# Fitting a helical minibinder to a TetR C-terminal domain

The site posed a problem of mixed chemistry: an extended helical surface on which phenylalanines and aliphatic side chains lay among serines, glycines and charged residues. A binder had to cover the greasy parts without stranding polar groups away from water. The target was a TetR C-terminal (Proteobacteria type) domain-containing transcriptional regulator from Hyphomicrobiales, and the binder was a 64-residue chain with two helices joined by a loop.

Target sequence: MLTRLGKAFVEFLCQPSGISPLRTVMSIAERMPEVGRSFYEAGPMCGITRLGAHLDAQVEARVLKIEDTEVAAAQALDSCQSTMFKPLLFNAGGAPTEERVAYVVGIAVRTFLAAYQRR

Starting binder: MKKEIKSIIKQLDKVEKALDKRIEEAEEFFSKQGFDEFKEFMKEEIKNQKKFLKKVKSELKKKL

In silico complex, binder last:
Amino acid sequence: MLTRLGKAFVEFLCQPSGISPLRTVMSIAERMPEVGRSFYEAGPMCGITRLGAHLDAQVEARVLKIEDTEVAAAQALDSCQSTMFKPLLFNAGGAPTEERVAYVVGIAVRTFLAAYQRR
Amino acid sequence: MKKEIKSIIKQLDKVEKALDKRIEEAEEFFSKQGFDEFKEFMKEEIKNQKKFLKKVKSELKKKL
Repeated sequence: MLTRLGKAFVEFLCQPSGISPLRTVMSIAERMPEVGRSFYEAGPMCGITRLGAHLDAQVEARVLKIEDTEVAAAQALDSCQSTMFKPLLFNAGGAPTEERVAYVVGIAVRTFLAAYQRR
Repeated sequence: MKKEIKSIIKQLDKVEKALDKRIEEAEEFFSKQGFDEFKEFMKEEIKNQKKFLKKVKSELKKKL
């Protein structure tokens, strides 16, 4: 489940329709912080909140042991996009292949479970 | 001043159009295997983002 969600999340993030408007919003965010805040709350924060709620359920079910599920969710989502999202944001690379996404997401999920899976 | 405001409005128009595509993509990328609640939450947040951008554009137009 986590790997499938992570892959879908990264593929969604890396679409041109997501990257291009984000560059535009970032270019005006200093002058108009309310626009920048709106994009953060509807994107990153939304994903963090929803994943965090799922992690809370896993902690309650004693599947995971996590001190701060919001931070854990944020770090999981950040690690899934490693080496792929920022290059796109800076227009410094092309869209990642499905194989690359699966590879990076796989590492992120294994790292997450190594840290938080209950023994 | 007014030239800069018109430029920002034009940029926000492009962003708003891209958000329509994002709603379609949320459906496409999250519709399978138990992601429906996440999908619907994402679509609703994007719709709220569009409403917010329309409000910002309206306020900017008052300064023209």

All structures and outcomes here are model predictions, untested by experiment. Each design was built on the best so far, the incumbent, and compared with it. Swaps always refer to the binder.

## E4K/L12R/R22K

In the binder's first helix, Glu4 formed a salt bridge with target Arg31, and Leu12 touched target Ile28. Binder Arg22 lay against target Phe12, Ser17 and Gly18, hydrogen-bonding to the Phe12 backbone. The three swaps were predicted to diminish binding sharply, and the model could not place the binder reliably. Charge repulsion, a charge on a hydrophobic contact and the loss of arginine's guanidinium group were all plausible, inseparable causes.

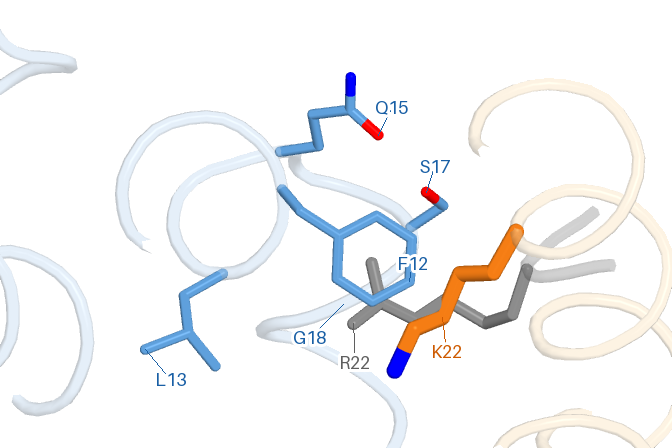
R22K beside target Phe12, Gln15, Ser17 and Gly18, with the old side chain gray, the new one orange and target residues blue. The close-ups each come from a single predicted structure, whose polar contacts are dashed; the description keeps to bonds found in a majority of the models.

## E25Q

Binder Glu25, in the first helix, touched target Phe12 and Gln15 and hydrogen-bonded to Ser17. Predicted binding held steady with glutamine. The amide kept only the hydrogen bond, suggesting that the negative charge was dispensable.

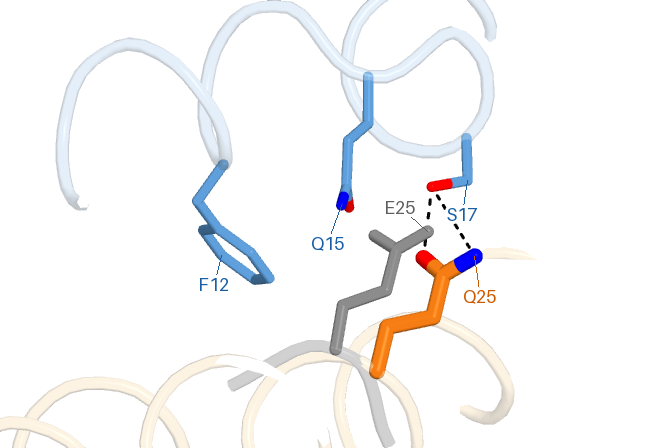
E25Q near target Phe12, Gln15 and Ser17.

## F35R/Q49M/L53V

The binder's loop residue Phe35 covered target Met1, Arg4 and Leu5. In its second helix, Gln49 met target Phe39 and Ala42, and Leu53 met Phe39. The design was predicted to bind much as before. Met49 added target Gly43, Val53 lost steady contact, and Arg35 sat near the like charge of target Arg4. Gains and losses may have cancelled.

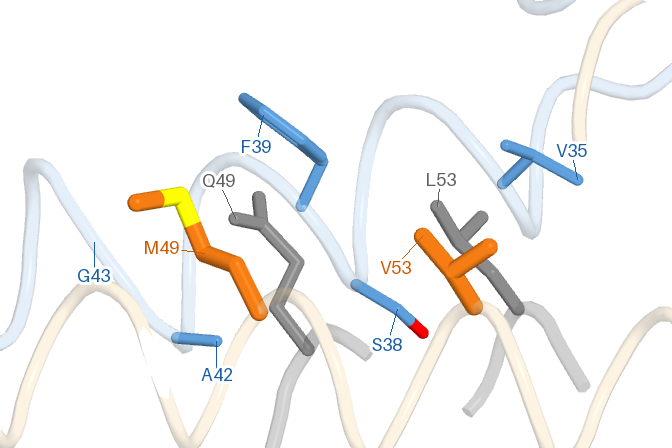
Q49M and L53V near target Phe39, Ala42 and Gly43.

## V15I/E45D

Binder Val15, midway along the first helix, nestled among target Pro21, Thr24, Val25 and Phe39, while Glu45 on the second touched target Ala42 and Cys46. No real change in binding was predicted. Ile15 kept the same neighbours. Asp45 paired with target Arg50 as binder Glu37 let go of it, apparently trading one salt bridge for another.

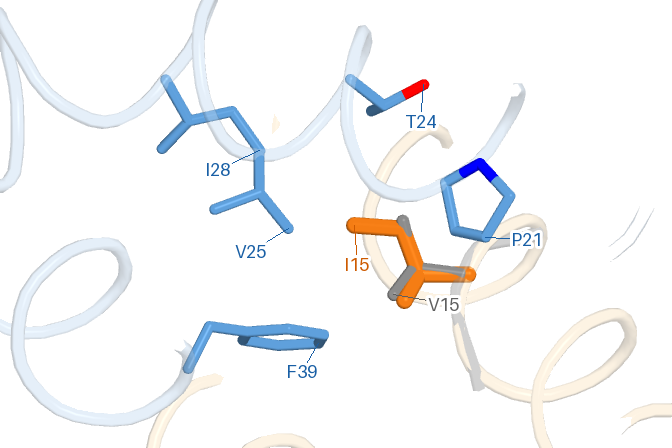
V15I among target Pro21, Thr24, Val25 and Phe39.

## V15A

This swap shortened binder Val15 in the same largely hydrophobic patch. Predicted binding stayed level. Ala15 still reached target Pro21 and Thr24 but not Val25 or Phe39, so filling the patch seemed unnecessary.

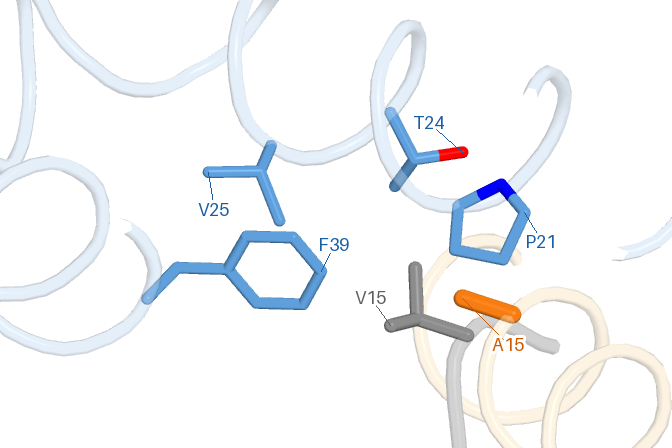
V15A with target Pro21, Thr24, Val25 and Phe39.

## Q33L/V56I

Binder Gln33, ending the first helix, only grazed target Arg4, and Val56 in the second only grazed target Met32 and Val35. The pair was predicted to leave binding essentially unchanged. Leu33 reached target Arg4, Leu5 and Ala8, and Ile56 reached Val35. However, binder Phe35 lost Arg4 and binder Phe52 lost Val35, so contact was perhaps merely redistributed.

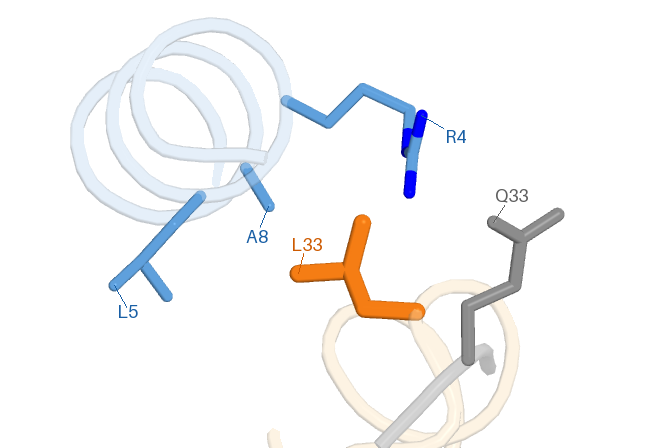
Q33L beside target Arg4, Leu5 and Ala8.

## V15A/E25K/F35M

These swaps altered binder Val15 in its patch, Glu25 at target Ser17 and Phe35 over the target's N-terminus. Again, the prediction hardly moved. Ala15 retained only target Thr24, Lys25 lost the hydrogen bond, and Met35 touched target Arg4 and Ala8. All three positions appeared forgiving.

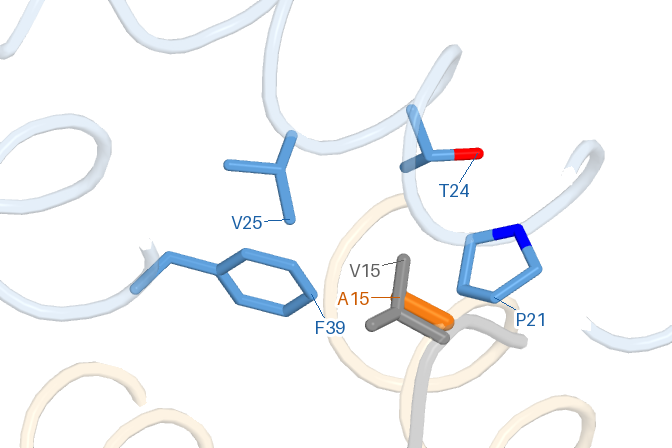
V15A near target Pro21, Thr24, Val25 and Phe39.

## E25K

Here the charge of binder Glu25, the partner of target Ser17, was reversed alone. The predicted effect on binding was negligible. Lys25 merely brushed target Phe12, Gln15 and Ser17, implying that even the hydrogen bond contributed little.

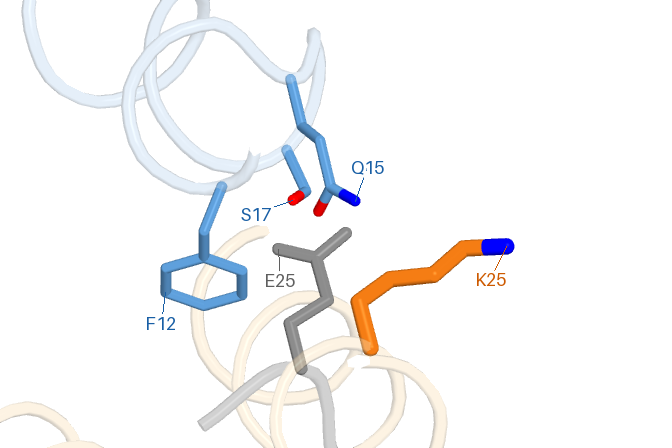
E25K beside target Phe12, Gln15 and Ser17.

## F29L/F35L/F38K

Three binder rings around the turn were replaced: Phe29 on target Glu11, Phe12 and Gln15, Phe35 on Met1, Arg4 and Leu5, and Phe38 on Gly47 and Arg50. This was predicted to diminish binding severely, and no dependable complex emerged. Lost hydrophobic surface and a lysine near target Arg50 were possible causes. Position 35 had tolerated other swaps, which cast suspicion on the other two without isolating either.

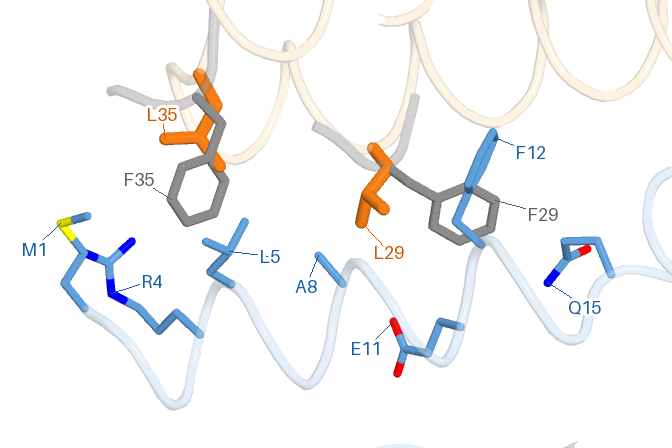
F29L and F35L, laid onto the earlier design's pose, near target Arg4, Leu5, Glu11 and Phe12.

## V15G

Glycine removed the side chain that binder Val15 had set among target Pro21, Thr24, Val25 and Phe39. The swap was predicted to diminish binding, and the binder's placement became uncertain. Since alanine and isoleucine were tolerated, glycine probably loosened the helix or removed the last useful bit of packing.

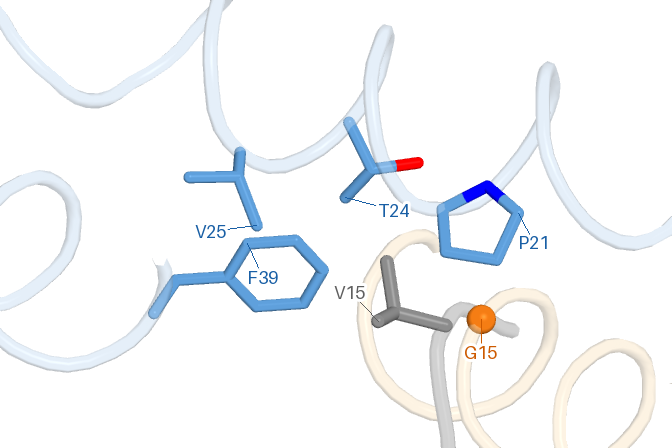
V15G facing target Pro21, Thr24, Val25 and Phe39.

## E59R

Binder Glu59, late in the second helix, had no lasting target contact. Arginine was predicted to boost binding, and this design became the incumbent. Arg59 formed a salt bridge with target Glu34, likely turning an idle, possibly repulsive charge into a complementary one.

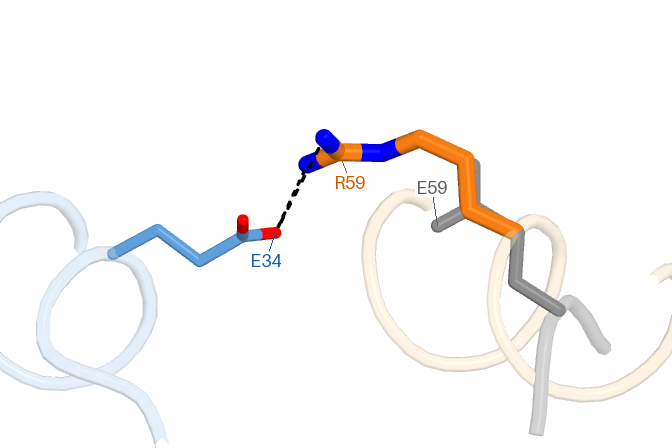
E59R beside target Glu34.

## Q11E/K47R

In the incumbent's first helix, Gln11 touched target Thr24 and Ile28 and hydrogen-bonded to Arg31. Lys47, in the second, had no steady partner on the target. Together the swaps were predicted to boost binding, and both were carried forward. Glu11 kept Ile28 and formed a salt bridge with Arg31, while Arg47 remained unengaged. The charge pair was the likelier explanation, though neither swap was tried alone.

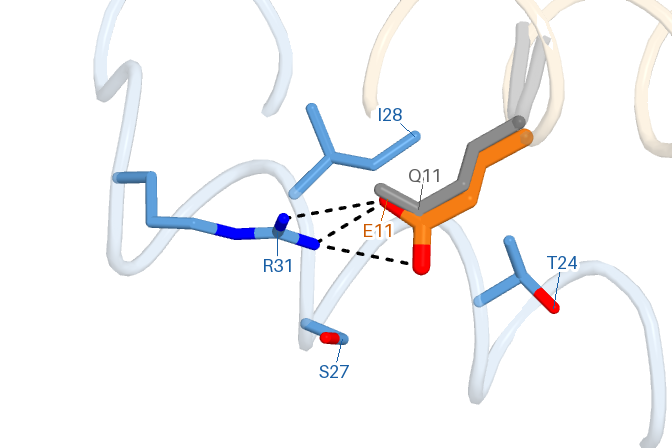
Q11E near target Thr24, Ile28 and Arg31.

## F29Y/F38M/E45I

By now binder Phe29 rested on target Ala8, Glu11 and Phe12, binder Phe38 on target Leu5 and Phe9, and binder Glu45 on target Gly43. Predicted binding matched the incumbent's. Tyr29 added a hydrogen bond to target Glu11, Met38 kept only Phe9, and Ile45 added Cys46, in what may have been an even exchange.

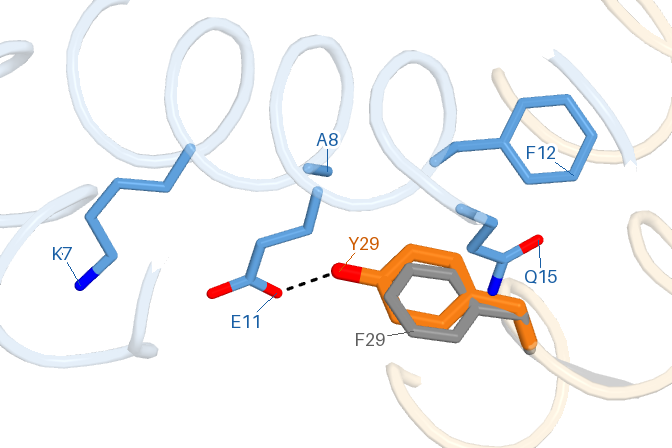
F29Y beside target Ala8, Glu11 and Phe12.

## F38W

This swap enlarged binder Phe38, which lay early in the second helix against target Leu5 and Phe9. It was predicted to diminish binding. Trp38 kept Leu5 but left Phe9 for target Arg50 and Leu51, and binder Phe30 also lost Phe9. The indole was probably too bulky to sit where the phenyl ring had.

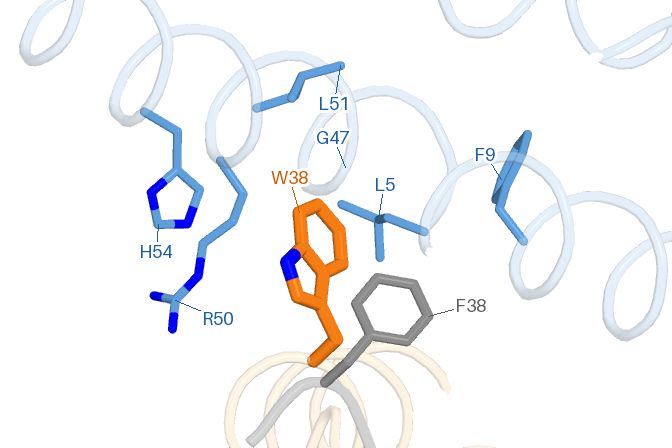
F38W among target Leu5, Phe9, Arg50 and Leu51.

## F29Y/I46Y/V56I

Binder Phe29 touched target Ala8, Glu11 and Phe12. In the second helix, Ile46 lacked a steady contact and Val56 only skimmed target Met32 and Val35. The combination was predicted to boost binding and became the incumbent. Tyr29 hydrogen-bonded to target Glu11, Tyr46 reached target Phe12, and Ile56 met target Glu34 and Val35. F29Y and V56I had each appeared in neutral designs, hinting at a role for the new ring at 46, but no variant isolated it.

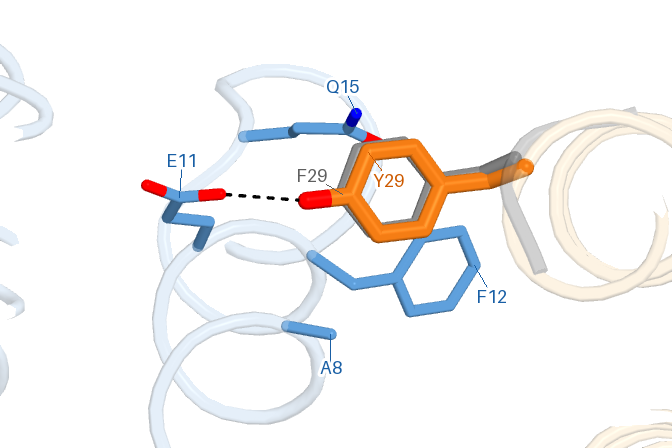
F29Y with target Ala8, Glu11, Phe12 and Gln15.

## F38Y

This swap added a hydroxyl to binder Phe38, still against target Leu5 and Phe9. No appreciable shift in binding was predicted. Tyr38 kept both contacts, although binder Phe30 and Met42 lost Phe9. A single ring apparently still fitted.

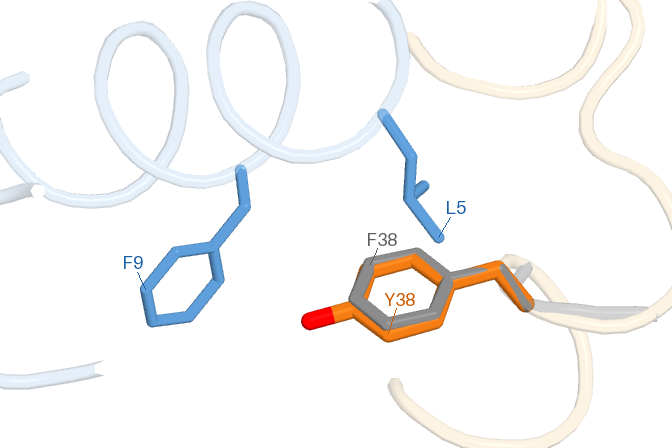
F38Y against target Leu5 and Phe9.

## K3R/F38M

Binder Lys3, at the start of the first helix, made no steady target contact, while Phe38 covered target Leu5 and Phe9. The pair was predicted to be neutral for binding. Arg3 stayed unengaged and Met38 kept both contacts, suggesting that fit mattered more there than aromaticity.

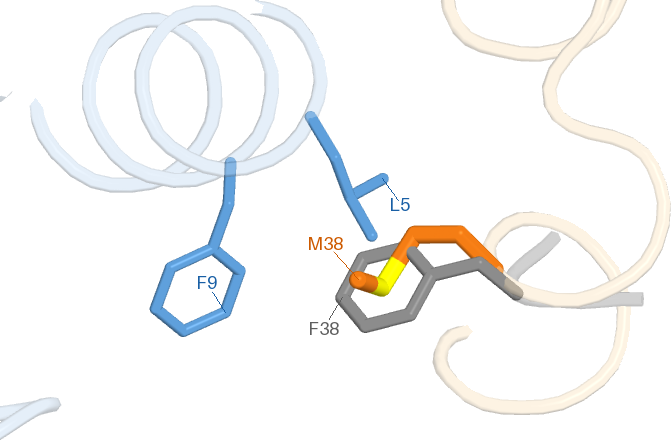
F38M against target Leu5 and Phe9.

## R22E/F30A

Binder Arg22 lay along target Phe12, Ser17 and Gly18, hydrogen-bonding to Gln15, Ser17 and the Phe12 backbone. Further along the first helix, Phe30 covered target Ala8, Phe9 and Phe12. The swaps were predicted to diminish binding greatly. Glu22 kept hydrogen bonds to Gln15 and Ser17 and gained one to the Gly18 backbone but left Phe12, while Ala30 lost all steady contact. Uncovering target Phe12 from two sides was a likely cause, though each swap's share was unknown.

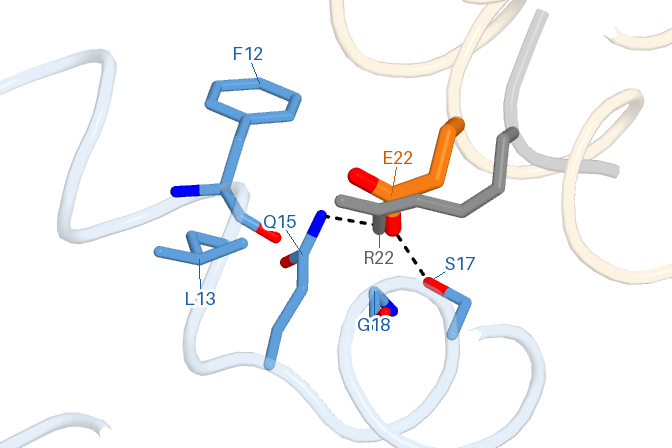
R22E near target Phe12, Gln15, Ser17 and Gly18.

## What the predictions favor

The best design carried Q11E/F29Y/I46Y/K47R/V56I/E59R and was predicted to bind far better than the start, with a confidently modelled interface.

Final binder: MKKEIKSIIKELDKVEKALDKRIEEAEEYFSKQGFDEFKEFMKEEYRNQKKFLKKIKSRLKKKL

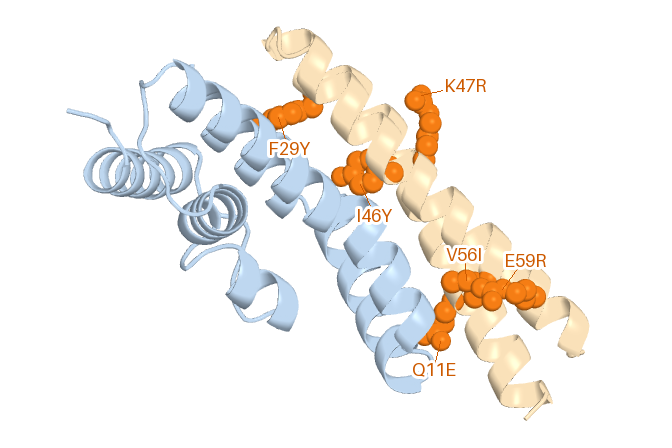
The final complex, with the target pale blue, the binder pale orange and side chains that differ from the start as orange spheres.

The predictions favored a largely hydrophobic cover over target Phe9 and Phe12, supplied by binder Tyr29, Phe30, Phe38, Met42 and Tyr46, with Arg22 hydrogen-bonding alongside. Position 38 accepted phenylalanine, tyrosine or methionine. Further along, binder Leu12, Leu19 and Ile56 provided aliphatic contact with target Ile28, Val35 and Phe39.

They also favored complementary charges around that core: arginine at binder position 59 for target Glu34 and, less directly shown, glutamate at 11 for target Arg31. Binder positions 25 and 35 were permissive, and 15 accepted alanine, valine or isoleucine.

The predictions argued against glycine at 15 and tryptophan at 38. Every design that replaced binder Arg22, removed the ring at 29 or 30, or put a charge at 12 or 38 was predicted to bind far worse, though those swaps were only tried in groups.